Target, the carrier domain-containing protein from Flavobacteriales bacterium: MSLNEVTLRERVRAALAPRLAEMGLTQADVGDGMSLTQSGVLDSFALMELIGGLEQALGVELDFEAIEPERITTVKGLASAFAQALAA

Starting design, a 71-residue minibinder: QNFDYEALAKKYASEEGEKMLRKFLSFLEKGLKKMEESDDDGEDSRKFKEILRRHIRNLRIVLDIIDKMQN

The predicted pose of the binder on its target:
């Protein structure tokens, strides 16, 4: 099943929702281009688990040889990376 | 900031958990190596490299504990 980038951004945001709730934050506090790691929303283990959960839900694995770490630290970058993986 | 590394090791001490940790560790290590080889010291670049080093260190500590639990 092929998903567009807008839908994938909403999937990423839905996966973040439990963590945002734990921190007392809302979706409005998270911009599409905001660094999830520098902001402290995700530590390294939380980011790893977010990616793994999205891979499982979408039935795809990201090709980490083709992706720079900076790309997967934002909602926009994660959605783009998964859109690319699903199109392959 | 301060992780309970023993609790994390117990959480990820499985075939799937170790695979996930090693895959992500390899990803971050390659990214850091590229940054160290290719650029000059911009402030943003230095800050991100330090973030990567910290994440890599945390992942390695957890993997080392898991390895000791199995041997």
């Amino acid at each position: 099943m092929s998903l567009n980038e807008v839908t994938l951004r909403e999937r990423v945001r839905a996966a973040l929702a439990p963590r945002l709730a734990e921190m007392g934050l809302t979706q409005a506090d998270v911009g599409d281009g905001m660094s999830l790691t520098q902001s402290g929303v995700l530590d390294s283990f939380a980011l790893m688990e977010l990616i793994g959960g999205l891979e499982q839900a979408l039935g795809v694995e990201l090709d980490f040889e083709a992706i720079e770490p900076e790309r997967i630290t934002t909602v926009k970058g994660l959605a783009s990376a998964f859109a690319q993986a699903l199109a392959a | 900031q301060n992780f309970d590394y023993e609790a994390l090791a117990k959480k990820y001490a499985s075939e799937e958990g170790e695979k996930m940790l090693r895959k992500f560790l390899s990803f971050l290590e390659k990214g850091l190596k590229k940054m160290e080889e290719s650029d000059d010291d911009g402030e943003d670049s230095r800050k991100f490299k330090e973030i990567l080093r910290r994440h890599i260190r945390n992942l390695r500590i957890v993997l080392d504990i898991i390895d000791k639990m199995q041997n």

Everything below, structures and outcomes alike, comes from a model's comparison of predicted interfaces, and none of it has been measured.

## Trial 1: F48M + N58Y

Binding to the target is what is examined for the F48M + N58Y mutant, and the predicted result is a large loss relative to the template. Both positions lie on the binder's helix 3. In the template, F48 covers the target's P69, E70 and T73; M48 keeps only E70. Y58 still meets the target's F45, as N58 did, while the binder's L28 loses P69. Probably the flexible methionine replaces the flat aromatic face poorly, though the two mutations are not separated. The starting design remains the template.

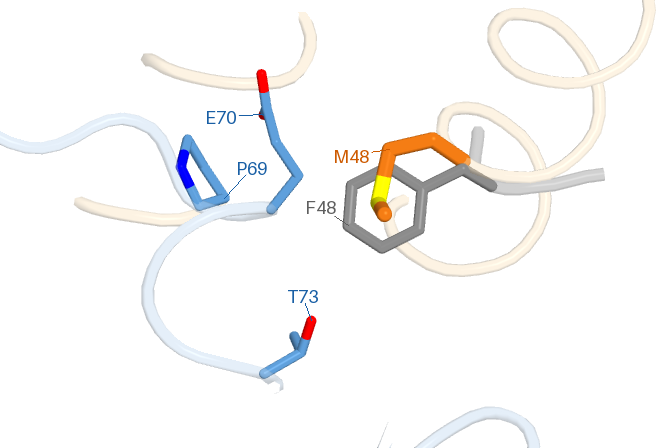
Close-up of F48M with the target's P69, E70 and T73; the old side chain is gray, the new one orange and the target's residues blue. Only one of the repeated predictions is pictured each time, with dashes for its possible hydrogen bonds; only those that persist from model to model count as bonds in the text.

## Trial 2: L28I + V62A

The L28I + V62A mutant is predicted to leave this binder far less able to bind the target. In the template, L28 on helix 2 touches the target's P69, and V62 on helix 3 lies against F45. The model gives no reliable placement for the mutant, so its new contacts cannot be read. One plausible factor is size: alanine offers F45 less nonpolar surface than valine. The template is unchanged.

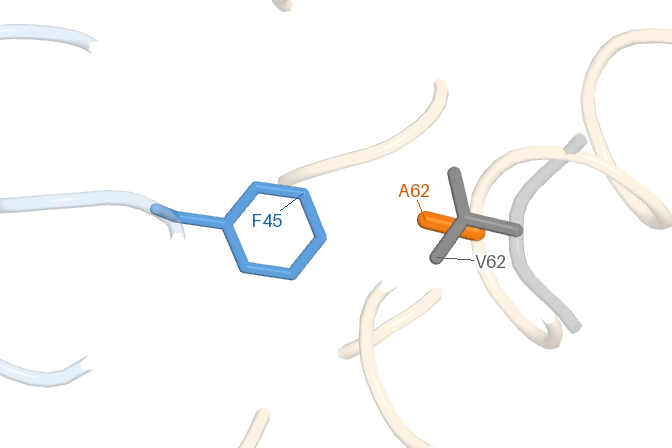
Close-up of V62A beside the target's F45.

## Trial 3: F3Y + K47R

The case of the F3Y + K47R mutant can be put briefly: it is predicted to bind the target worse. F3, in the loop before helix 1, rests against the target's D43 and F45. Y3 keeps both contacts and adds a hydrogen bond to D43. On helix 3, K47 and R47 alike only graze the target's Q38. The contacts therefore do not explain the loss, and a gained hydrogen bond is no guarantee of a gain overall. The template stays as it was.

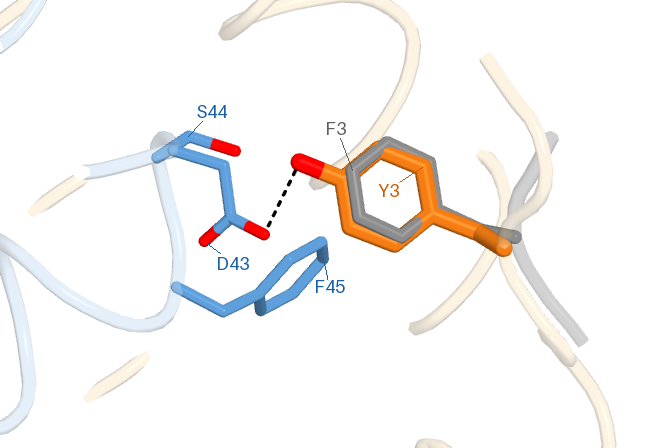
Close-up of F3Y with the target's D43, S44 and F45.

## Trial 4: F27R + K30I

When F27R + K30I is introduced, the complex with the target is predicted to be tighter. Both positions are on helix 2. F27 sits against the target's F64, I67, E68, P69 and I72. R27 keeps only F64 from that set, but forms a salt bridge with E55 and a hydrogen bond to the backbone of L62. K30 gives up its salt bridge with the target's E65, and I30 lies against F64 and E65 instead. Nearby, the binder's K34 gains hydrogen bonds to the backbone of E65 and I67. A likely reason is that arginine's positive charge suits acidic E55 while isoleucine suits greasy F64, though the pair was tested only together. This mutant becomes the new template.

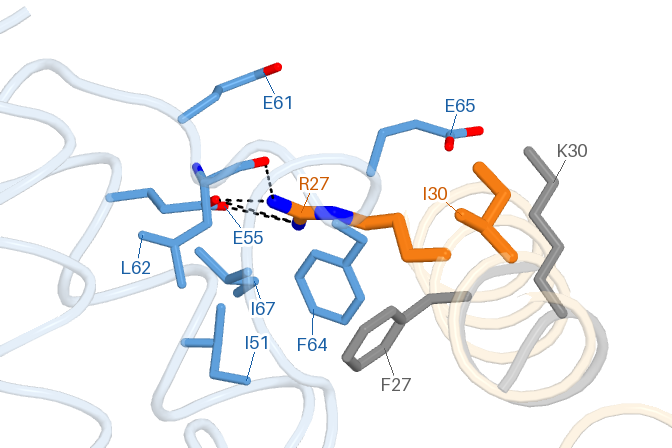
Close-up of F27R and K30I with the target's I51, E55, E61, L62, F64, E65 and I67.

## Trial 5: F3H + R27Y

Predicted outcome for the F3H + R27Y mutant: a binder likely looser than the template. H3 keeps the target's F45 but loses D43. Y27 meets F64, P69 and I72 and hydrogen-bonds to the backbone of I67 and E68, yet it has no charge to offer E55. The binder's K23 takes up a salt bridge with E55, which evidently does not make up the difference. Losing arginine's charge may contribute, but F3H clouds the reading. The trial 4 design remains the template.

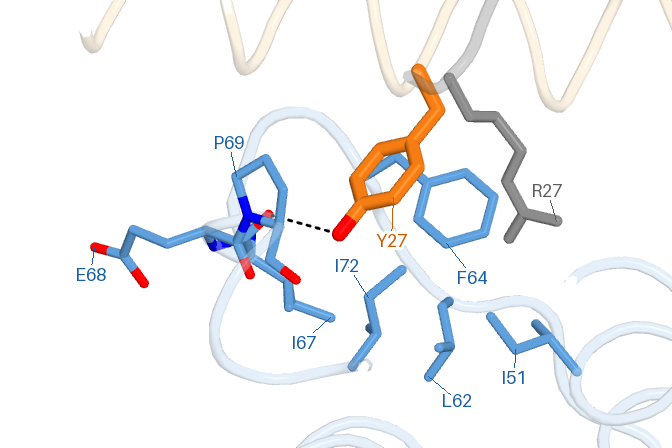
Close-up of R27Y with the target's I51, L62, F64, I67, E68, P69 and I72.

## Trial 6: L21D + F48Y

Of the two, the template and the L21D + F48Y mutant, the better binder of the target is predicted to be the template, by a wide margin. L21 on helix 2 nestles against the target's F45 and M48; F48 on helix 3 covers P69, E70 and T73. No dependable pose emerges for the mutant. The likeliest problem is D21, which would set a negative charge against two nonpolar side chains. F48Y, a milder change, cannot be judged separately. The template is kept.

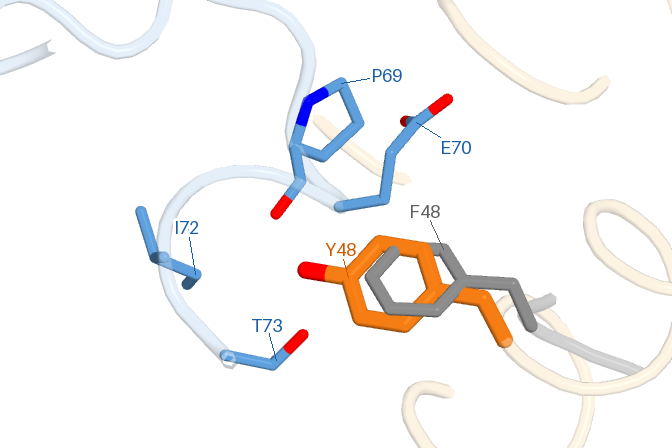
Close-up of F48Y, laid onto the earlier design's pose, with the target's P69, E70, I72 and T73.

## Trial 7: F3H + K23W

Binding to the target is again the question for the F3H + K23W mutant, and the predicted result is a large loss relative to the template. On helix 2, K23 forms a salt bridge with the target's E61. W23 lies against I51, G52 and E55 instead, and the salt bridge is gone. H3 loses F45 and makes only marginal contact with D43. Tryptophan's added surface probably fails to repay the lost charge pairing, with F3H a possible contributor. The template does not change.

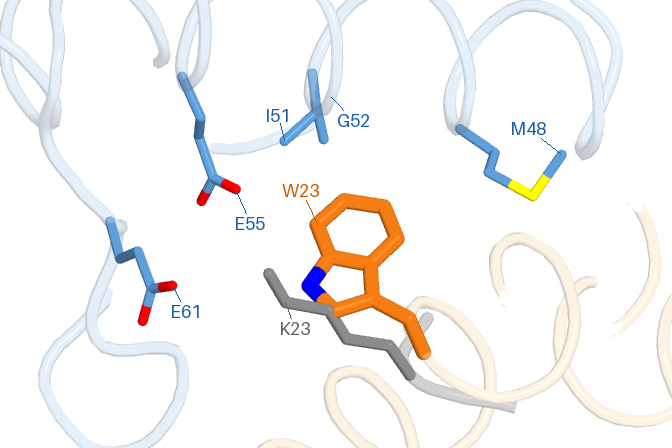
Close-up of K23W with the target's M48, I51, G52, E55 and E61.

## Trial 8: M20F + R27I

The M20F + R27I mutant is predicted to leave this binder far less able to bind the target. On helix 2, M20 touches the target's M48, and R27 holds E55 by a salt bridge, the backbone of L62 by a hydrogen bond, and F64 by packing. The mutant's pose is too uncertain to interpret. Isoleucine can form neither the salt bridge nor the hydrogen bond, which may account for part of the loss; the share due to M20F is unknown. The template stands.

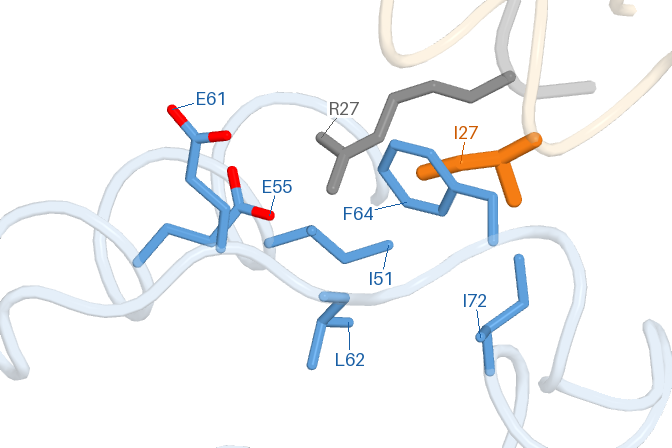
Close-up of R27I with the target's I51, E55, E61, L62, F64 and I72.

## Trial 9: R27W + V62L

For the R27W + V62L mutant the verdict is short: it is predicted to bind the target far worse. W27 spreads over the target's I51, L62, F64, I67 and I72 and hydrogen-bonds to the backbone of I67. L62 of the binder still meets the target's F45, as V62 did. Meanwhile the binder's Y12 and L21 lose F45, and I30 loses F64. As with Y27, more nonpolar contact comes at the price of arginine's charge beside E55, a likely but unproven reason. The template is retained.

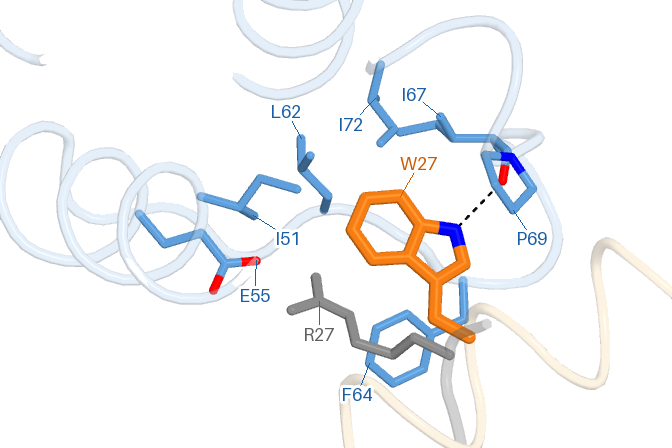
Close-up of R27W with the target's I51, E55, L62, F64, I67, P69 and I72.

## Trial 10: Q1S + I51T

When Q1S + I51T is introduced, the complex with the target is predicted to be tighter. Residue 1, in the opening loop, has no lasting contact with the target before or after. On helix 3, I51 rests against the target's Q38, whereas T51 only brushes T37 and Q38. Threonine, smaller and more polar, may suit these polar neighbours better. The binder's K34 also gains a hydrogen bond to the backbone of F64. The mutant becomes the template.

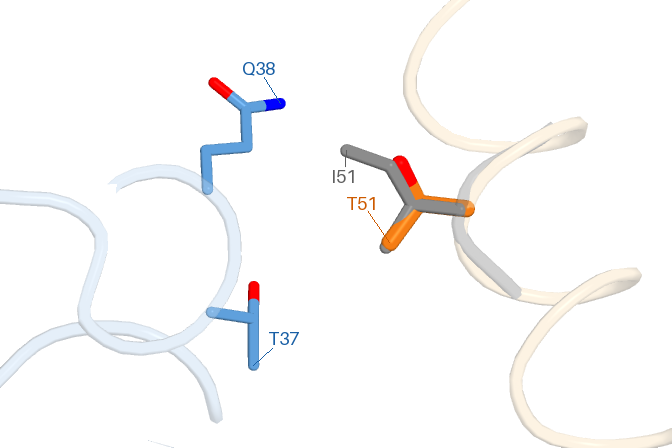
Close-up of I51T with the target's T37 and Q38.

## Trial 11: F3H + H55Y

Predicted outcome for the F3H + H55Y mutant: a binder likely far looser than the template. H55 on helix 3 contacts the target's T37 and S44 and hydrogen-bonds to S44; F3 covers D43 and F45. The mutant has no trustworthy pose, so the fate of these contacts is unknown. Tyrosine is larger than histidine and may crowd this spot, but F3H could equally matter. The trial 10 design stays the template.

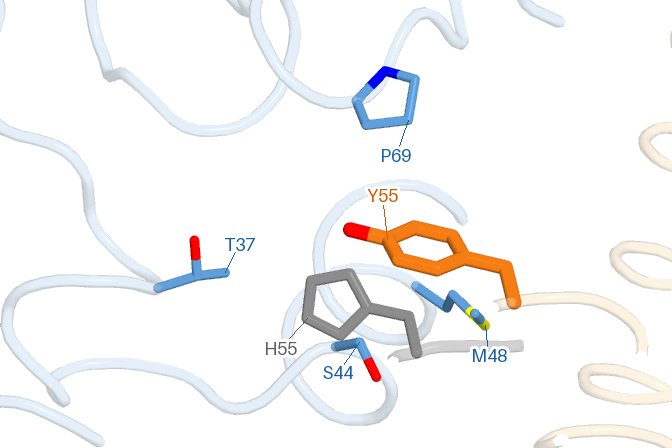
Close-up of H55Y with the target's T37, S44, M48 and P69.

## Trial 12: L21F + M35L

Of the two, the template and the L21F + M35L mutant, the better binder of the target is predicted to be the template, by a wide margin. Both mutations are on helix 2 and swap one nonpolar side chain for another. L21 lies against the target's F45 and M48, M35 against P69 and E70. Again the mutant's pose is unreliable. Since polarity hardly changes, a misfit of size or shape is the natural suspicion, no more. The template is unchanged.

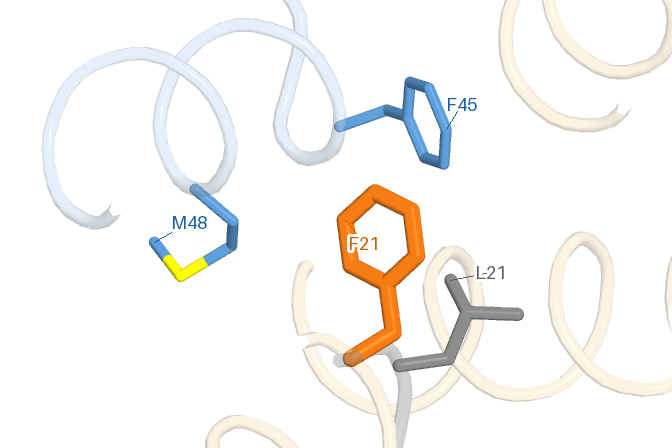
Close-up of L21F with the target's F45 and M48.

## Trial 13: G31A + M35F

Binding to the target is examined for the G31A + M35F mutant, and the predicted result is a loss relative to the template. On helix 2, G31 only skims the target's P69, while A31 reaches F64. F35 keeps P69 but loses E70. The binder's K34 also loses its hydrogen bonds to the backbone of F64 and I67, a plausible cost, though neither mutation can be blamed alone. The template remains.

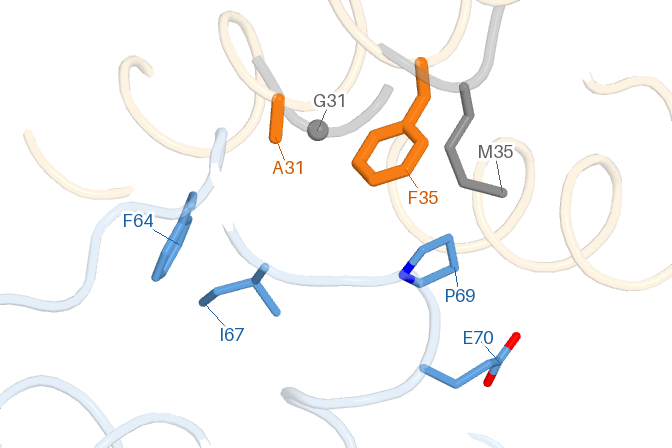
Close-up of M35F and G31A with the target's F64, I67, P69 and E70.

## Trial 14: I30N + L59W

The I30N + L59W mutant is predicted to leave this binder far less able to bind the target. I30 on helix 2 contacts the target's F64 and E65; L59 on helix 3 contacts F45. The mutant's arrangement cannot be read with confidence. Polar asparagine is probably a poor partner for F64, and tryptophan may be too bulky beside F45. The template is kept.

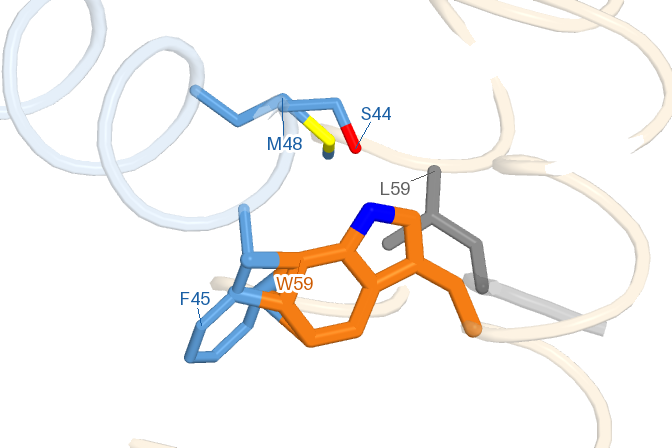
Close-up of L59W with the target's S44, F45 and M48.

## Trial 15: K34P + L59M

The K34P + L59M mutant is quickly summed up: it is predicted to bind the target worse. On helix 2, K34 hydrogen-bonds to the backbone of the target's F64, E65 and I67; P34 makes no lasting contact. M59 meets S44, F45 and M48, more than L59 did. The loss more likely traces to proline, which cannot supply those hydrogen bonds and tends to disrupt helices. The template holds.

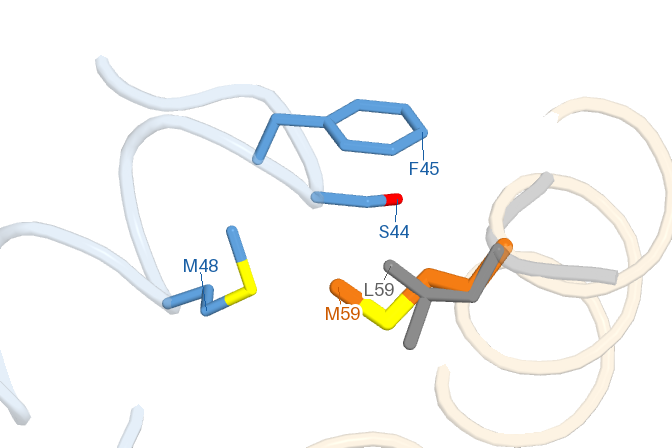
Close-up of L59M with the target's S44, F45 and M48.

## Trial 16: G31L + K47A

When G31L + K47A is introduced, the complex with the target is predicted to be tighter. L31 on helix 2 covers the target's F64, P69 and I72, where G31 only skimmed P69. On helix 3, K47 has no lasting contact and A47 just grazes Q38. Leucine's nonpolar bulk against a nonpolar patch is the likelier source of the gain, though K47A is not excluded. This mutant is carried forward.

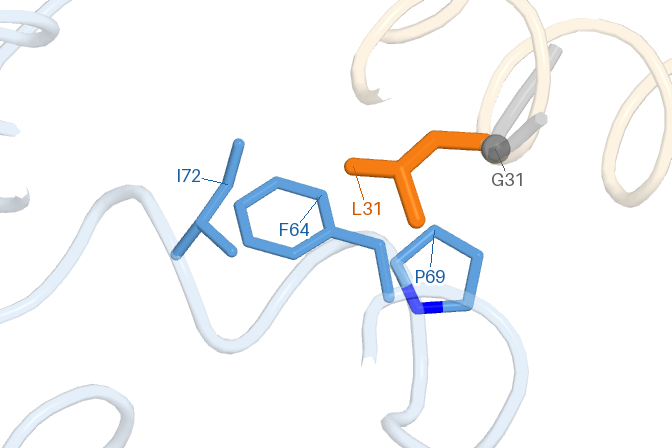
Close-up of G31L with the target's F64, P69 and I72.

## The final design

The trial 16 mutant is the overall best, predicted to bind far better than the starting design. It carries Q1S, F27R, K30I, G31L, K47A and I51T: SNFDYEALAKKYASEEGEKMLRKFLSRLEILLKKMEESDDDGEDSRAFKETLRRHIRNLRIVLDIIDKMQN

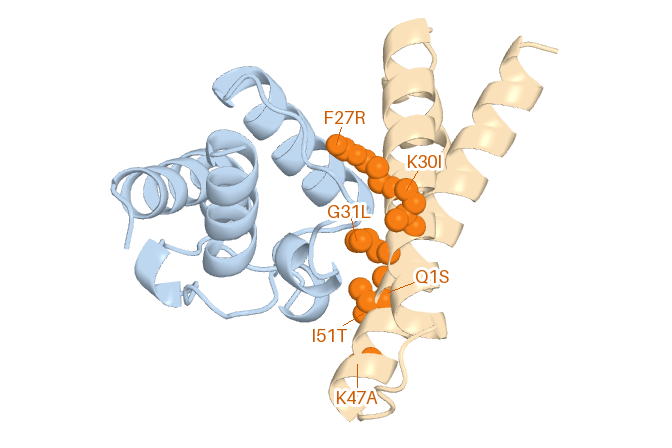
The whole final complex, with the target pale blue, the binder pale orange and the side chains that differ from the start shown as orange spheres.

## What this target wants from a binder

The predictions favor a helix 2 that mixes charge with grease. Positive side chains at 23 and 27 answer the target's acidic E61 and E55; tyrosine, isoleucine and tryptophan at 27 all accompany losses. Nonpolar side chains at 30 and 31 suit the patch around F64, P69 and I72, with leucine at 31 in a winning pair and alanine in a losing one. A lysine at 34 reaches the backbone of F64, E65 and I67.

Around the target's F45 and M48, the predictions favor keeping F3, L21, L59 and V62. F48 and M35 serve the P69 and E70 end, and H55 serves S44. Every substitution tried at these positions came with a loss, though always alongside another mutation, so each is a caution rather than a proof. At the polar edge near T37 and Q38, a small threonine at 51 appears welcome.

The choices to avoid are a negative charge facing F45 and M48, a proline within helix 2, and extra aromatic bulk bought by giving up a charge pair.